Mutating a nanobody against a DUF1364 family protein

The target is a DUF1364 family protein from Comamonadaceae.

Target sequence: MTFARKPYERKPQPLYAPMHRTGSYAKPAPAAAIAKTEPKRNPHLLSMARGQSCVLRVEEVCNRDPATVVAAHSNLGIHGKAGARKADDQYHVHACSACHQWLDQGPAPAAIKECAFMAGHLWMVDMWRGIVAGFLDGTPKDRAAAQWALDQLNATPAGQGDLE

Starting nanobody, numbered sequentially along the chain: QVQLVESGGGLVQAGGSLRLSCTASGRTSSIYIMAWFRQAPGKERDRVSAINWKRGNTWYHDSVKGRFTISRDNAKNTVYLQMNSLKPEDTAVYYCAASVSSFPFFWWDYDYWGQGTQVTVSS

A model of the two together, with the target as the first chain:
């Protein structure tokens, strides 16, 4: 599934290698000892949050201060969060300190926080596409990191890690 | 330091066309991105289209791709928004905006604004 900007549509989602399909019933047996599914990490991608705008923009929470923005990882298990393990690095948003605290520790229902994260992540995908396309300026390292994030998202089977 | 003057709004029937213009003056060499935003009543300003001032690369919101075209006339320091196949949903106040920041995606990232021009698309 190719990532597209679709905040409300569940689709048939970002896509494709020998990918799992609805209506097929036998999962392949695990290949012998996939040695690990390693966490997907890109420190340069995370570093690109410095000085950027908050994409969560939680009403009455967001401080709109770029100086406080960090890469805030998803809290969803489908994005690789498990215990002390953070979600994979392509599953983060640029969040100001107030919105980050709200996302991780705020009193809102989990479903509200999940919707906010997923809406912000669609903006992250648009930003990465803008950098790769040359619409937004970036160093060669910035462009490589943005492309890496898009590649990870596009390699994820439909329905796993997708925003619906 | 940058002044933006826009024109071209009006009333048009669905399916019709309008062309908006925005002329920049002052320290125009500082501009990174020029954009068109729109704001319908009760909603935030949303970016409709944008152009990298120096490189000319363009961006379109999915809701307007294939219908709207942004362009720049270098000699006149003017950007245009050609709006075709207009729908009632396109009704809004349209604003020209300019940014010097590194990620000018949201309206608060834009430093300079025109006064806005009303576009109304009737059924």
């Amino acid at each position: 599934m190719t990532f597209a900007r679709k905040p409300y549509e569940r689709k048939p989602q970002p896509l494709y290698a020998p990918m799992h399909r609805t209506g097929s019933y036998a999962k392949p047996a695990p290949a012998a000892a996939i040695a690990k599914t390693e966490p997907k990490r890109n420190p340069h991608l995370l570093s690109m949050a410095r000085g950027q705008s908050c994409v969560l923009r939680v009403e009455e929470v967001c401080n709109r201060d770029p100086a406080t923005v960090v890469a805030a990882h998803s809290n969803l298990g489908i994005h690789g969060k498990a215990g002390a393990r953070k979600a994979d690095d392509q599953y983060h948003v640029h969040a100001c300190s107030a919105c980050h605290q709200w996302l991780d520790q705020g009193p809102a229902p989990a479903a509200i926080k999940e919707c906010a994260f997923m809406a912000g992540h669609l903006w992250m995908v648009d930003m990465w596409r803008g950098i790769v396309a040359g619409f937004l300026d970036g160093t060669p390292k910035d462009r490589a990191a943005a492309q890496w994030a898009l590649d990870q998202l596009n390699a994820t089977p439909a329905g796993q890690g997708d925003l619906e | 330091q940058v002044q933006l003057v826009e024109s071209g709004g009006g009333l048009v029937q669905a399916g019709g066309s309008l062309r908006l213009s925005c002329t920049a003056s002052g320290r125009t060499s500082s501009i990174y991105i020029m954009a068109w935003f729109r704001q319908a009543p009760g909603k935030e300003r949303d970016r409709v289209s944008a152009i990298n001032w120096k490189r000319g690369n363009t961006w379109y919101h999915d809701s307007v791709k294939g219908r709207f075209t942004i362009s720049r006339d270098n000699a006149k320091n003017t950007v245009y928004l050609q709006m075709n196949s207009l729908k009632p949903e396109d009704t809004a106040v349209y604003y020209c905006a300019a940014s010097v920041s590194s990620f000018p995606f949201f309206w608060w990232d834009y430093d300079y604004w025109g006064q806005g021009t009303q576009v109304t698309v009737s059924s």

All structures and outcomes described here are computed predictions, and none has been measured.

Trial 1. What does D109Q do in the binder's CDR3? Prediction: It ranks worse than the starting design, which remains the template. Asp109 hydrogen-bonds to target Ser53, whereas the glutamine variant cannot be placed reliably on the target. The lost negative charge may matter, but there are no new contacts to judge by.

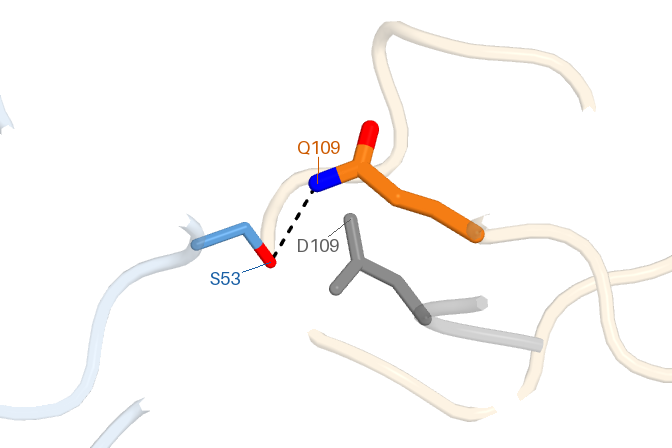
D109Q beside target Ser53, with the old side chain gray, the new one orange and the target in blue. Each close-up shows one of several predicted models, with close polar atoms joined by dashes; the text counts only contacts that most of the models share.

Trial 2. How does F103W, also in CDR3, fare? Prediction: It ranks better and becomes the template. Phe103 lies against target Gln52, Met127 and Leu136. In a shifted pose, tryptophan keeps these, adds Met48, Ile131 and Asp142, and hydrogen-bonds to the target's Asp137 backbone. Its larger ring system and NH group probably suit this partly hydrophobic site.

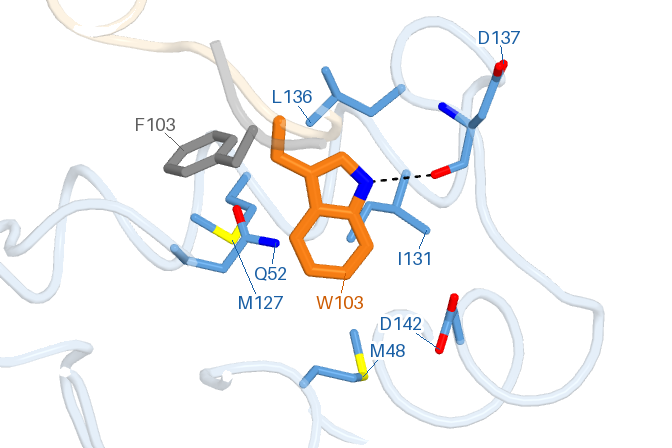
F103W among target Met48, Gln52, Met127, Ile131, Leu136, Asp137 and Asp142.

Trial 3. What follows from A50L in CDR2? Prediction: The design ranks far worse, so alanine stays. Ala50 rests against target Phe135, and with leucine no dependable pose emerges. There may be room for only a small side chain.

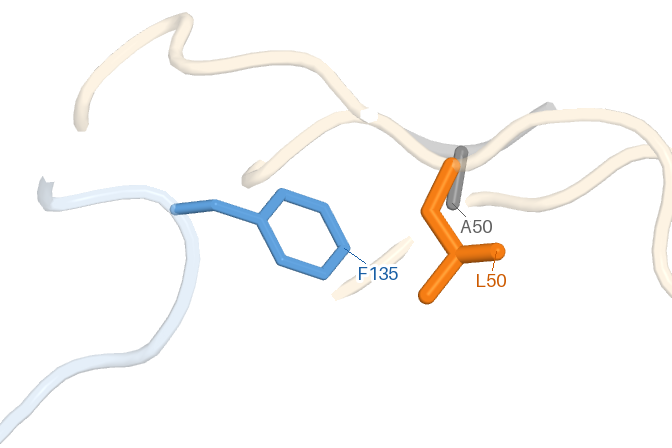
A50L near target Phe135, with the variant laid onto the earlier design's pose.

Trial 4. Where does N57V, in CDR2, rank? Prediction: Better, and the mutation joins the template. Asn57 hydrogen-bonds to the backbone of target Ala133 and touches Gly134 and Phe135. Valine gives up the bond but keeps both contacts as the pose shifts, suggesting that a nonpolar group suits this spot.

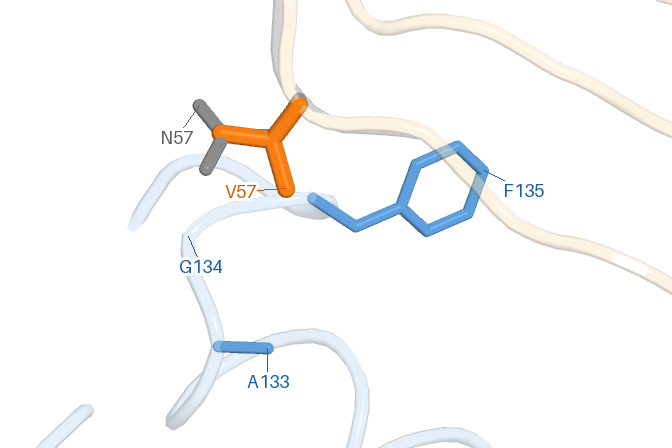
N57V with target Ala133, Gly134 and Phe135, the old binder laid onto the new pose.

Trial 5. What is the effect of W108V in CDR3? Prediction: It ranks worse and is dropped. Trp108 lies against target Arg57, which valine hardly reaches. In the altered pose, binder Asp109 gains a salt bridge to Arg57, but binder Arg55 loses its bridge to target Asp137, and binder Trp59 loses a hydrogen bond to target Asp126. The cost may therefore be spread across the interface.

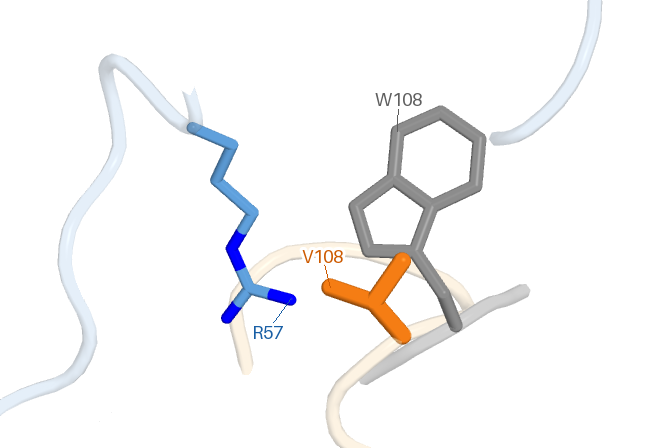
W108V beside target Arg57, with the old binder laid onto the new pose.

Trial 6. How does D109S compare with the template? Prediction: It ranks far worse, and Asp109 stays. Serine loses the hydrogen bond to target Ser53 and finds no lasting contact. The binder also moves, breaking the bonds from its Trp59 to target Asp126 and its Trp103 to the target's Asp137 backbone. Together with D109Q, this suggests that the acidic group matters.

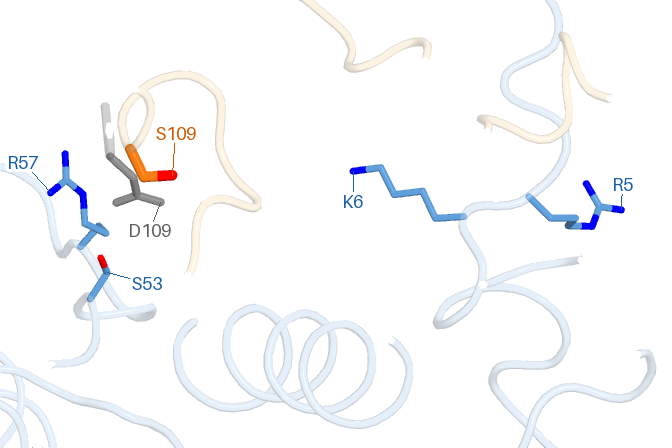
D109S with target Arg5, Lys6, Ser53 and Arg57.

Trial 7. What about D109E? Prediction: The ranking is about the same, leaving the template unchanged. Despite a shift in pose, glutamate preserves the hydrogen bond to target Ser53 and also packs against that residue. A carboxylate seems more important here than exact length.

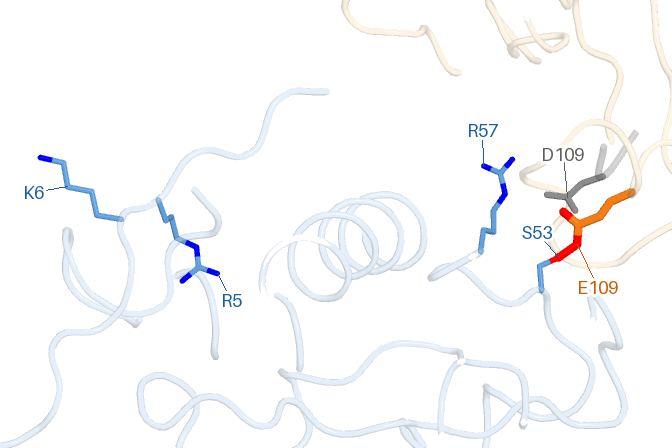
D109E with target Arg5, Lys6, Ser53 and Arg57.

Trial 8. What does A50W do in CDR2? Prediction: It ranks far worse and is discarded. Alanine's contact with target Phe135 gives way to a complex with no reliable pose. As with leucine, crowding is a plausible cause.

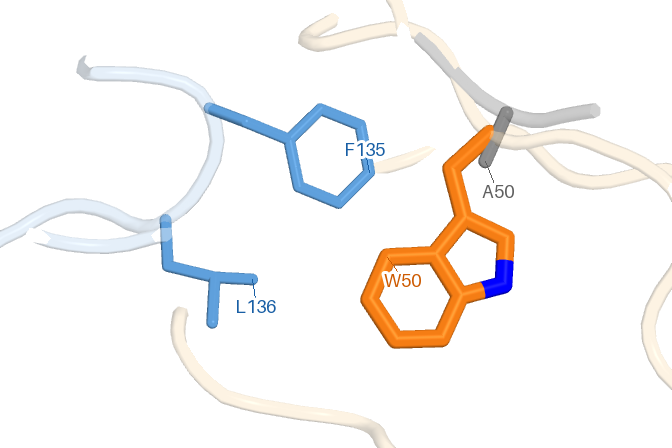
A50W beside target Phe135 and Leu136.

Trial 9. How does Y110F, in CDR3, fare? Prediction: It ranks worse, so tyrosine stays. Neither residue holds a consistent target contact. As the pose shifts, target Asp126 gains a contact with binder Phe105 and loses its hydrogen bond with binder Trp59. The contacts do not explain why removing the hydroxyl has this effect.

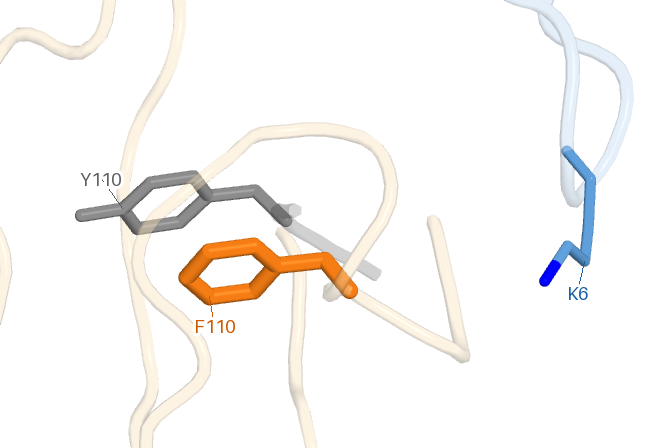
Y110F with target Lys6.

Trial 10. What comes of the CDR3 charge reversal D111R? Prediction: It ranks about level with the template and is not adopted. The pose moves, but neither aspartate nor arginine steadily engages the target, which may explain the tolerance.

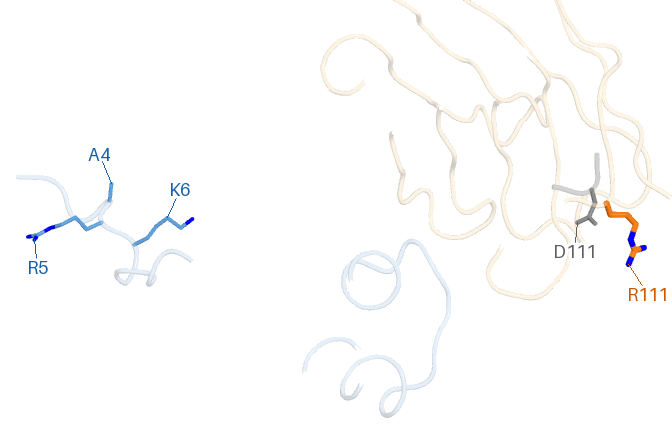
D111R with target Ala4, Arg5 and Lys6.

Trial 11. Where does I33V, in CDR1, rank? Prediction: Worse, so Ile33 remains. Both side chains touch target Phe135, but with valine the binder shifts, losing hydrogen bonds from its Tyr32 to the target's Asp137 backbone and from its Trp59 to target Asp126. Isoleucine's extra carbon may help seat the binder.

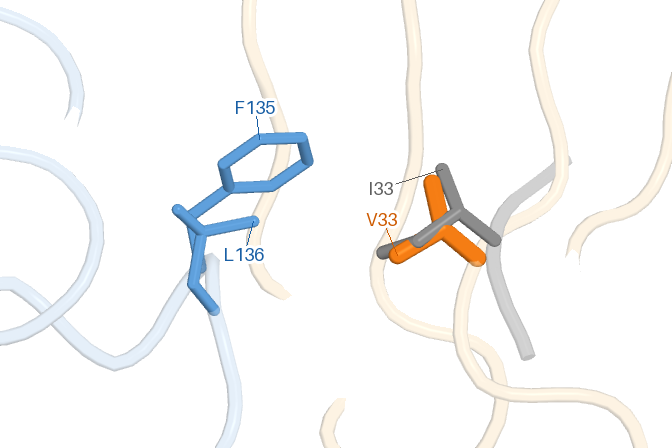
I33V beside target Phe135 and Leu136.

Trial 12. What happens with F106V in CDR3? Prediction: The variant ranks worse and is set aside. Phe106 covers target Val55 and Trp123, while valine makes no stable contact, probably because it is too short. The shifted pose also brings binder Phe105 against target Asp126, which loses its bond to binder Trp59.

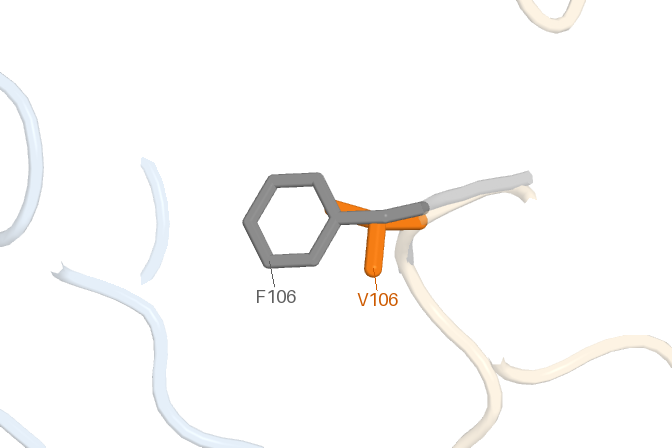
F106V with the old binder laid onto the new pose and no target residue close enough to draw.

Trial 13. How does N52F in CDR2 compare? Prediction: It ranks far worse, and Asn52 is retained. Asparagine touches target Phe135 and hydrogen-bonds to its backbone and to target Asp137. Phenylalanine is bulkier and cannot make these bonds, which may be why the variant has no trustworthy pose.

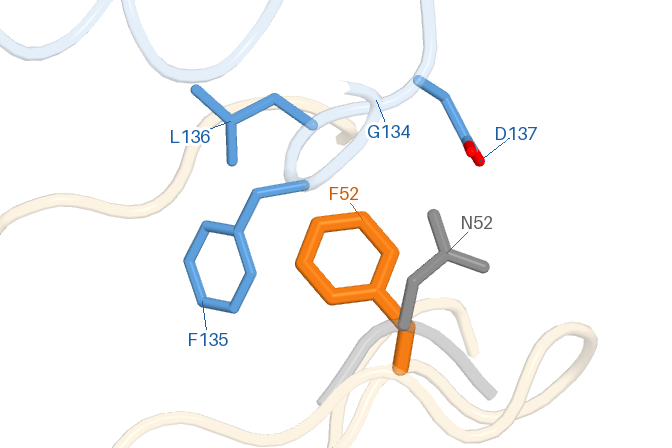
N52F with target Gly134, Phe135, Leu136 and Asp137.

Trial 14. What is the effect of F105L in CDR3? Prediction: The design ranks better and becomes the template. Leucine meets target Trp123 and Met127, just as phenylalanine does, while a shift in pose costs binder Tyr32 its bond to the target's Asp137 backbone. Leucine may fit this hydrophobic surface more easily, though the contacts alone do not explain the gain.

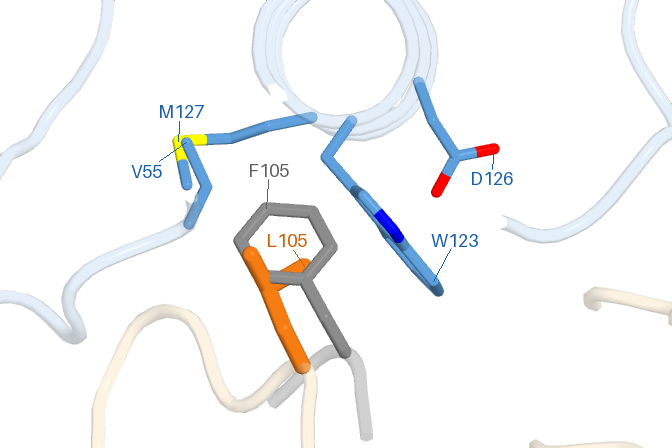
F105L with target Val55, Trp123, Asp126 and Met127.

Trial 15. What does S102R do in CDR3? Prediction: It ranks better and is carried forward. Ser102 only grazes target Gln52, Leu136 and Asp137, whereas arginine forms a salt bridge with target Asp142, a likely source of the gain. In the new pose, binder Ile33 reaches target Leu136 and binder Trp108 leaves target Arg64. Binder Trp59 also loses its bond to target Asp126, so that bond appears dispensable.

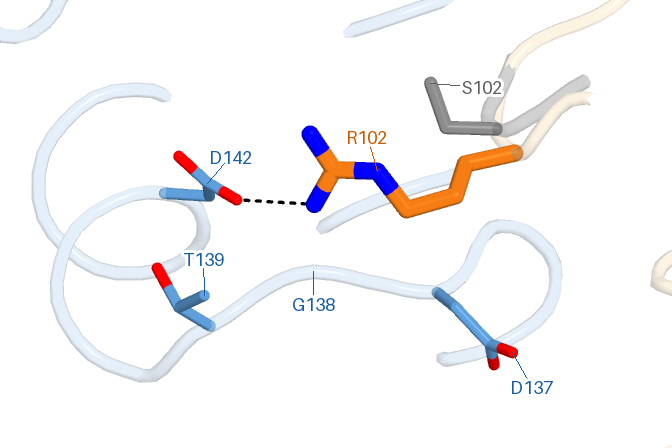
S102R with target Asp137, Gly138, Thr139 and Asp142, the old binder laid onto the new pose.

Trial 16. How does W108H, in CDR3, fare? Prediction: It ranks about the same, and the template keeps Trp108. The pose shifts, and histidine only brushes target Arg57, against which tryptophan packs. Valine loses similar contact yet ranks worse on an earlier template, so an aromatic ring may count for more than this contact does.

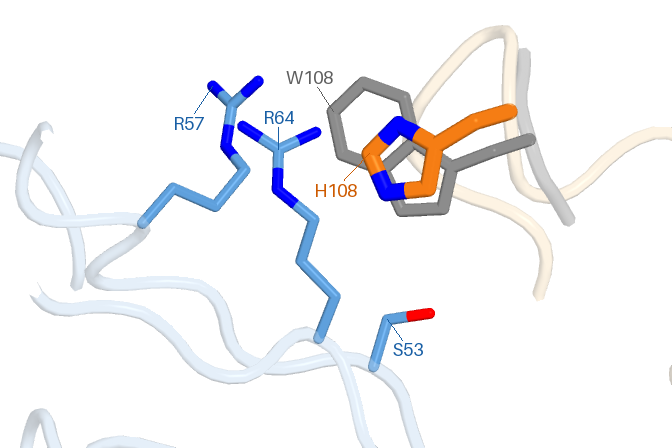
W108H with target Ser53, Arg57 and Arg64.

The best design overall carries N57V/S102R/F103W/F105L. It ranks far better than the start, and its interface is predicted with confidence.

Final sequence: QVQLVESGGGLVQAGGSLRLSCTASGRTSSIYIMAWFRQAPGKERDRVSAINWKRGVTWYHDSVKGRFTISRDNAKNTVYLQMNSLKPEDTAVYYCAASVSRWPLFWWDYDYWGQGTQVTVSS

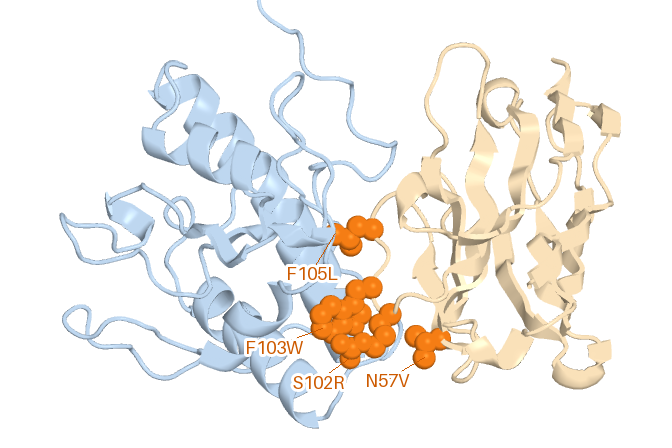
The final complex, with the target pale blue, the binder pale orange and side chains that differ from the start as orange spheres.

The predictions favor a binder that surrounds target Phe135, here with Ile33, Arg47, Ala50, Asn52, Val57 and Trp59. They prefer a small residue at binder position 50, isoleucine over valine at 33, a compact hydrogen-bonding side chain at 52 and nonpolar valine at 57. Alongside, binder Arg55 pairs with target Asp137.

In CDR3, they favor Arg102 to pair with target Asp142, a large Trp103 to span the patch around target Met127 and Leu136, and hydrophobic Leu105 and Phe106 against target Trp123. Binder position 108 accepts tryptophan or histidine, and 109 either acidic residue facing target Ser53. The changes they argue against are bulk at 50 or 52, valine at 33, 106 or 108, neutral replacements at 109, and removal of the Tyr110 hydroxyl.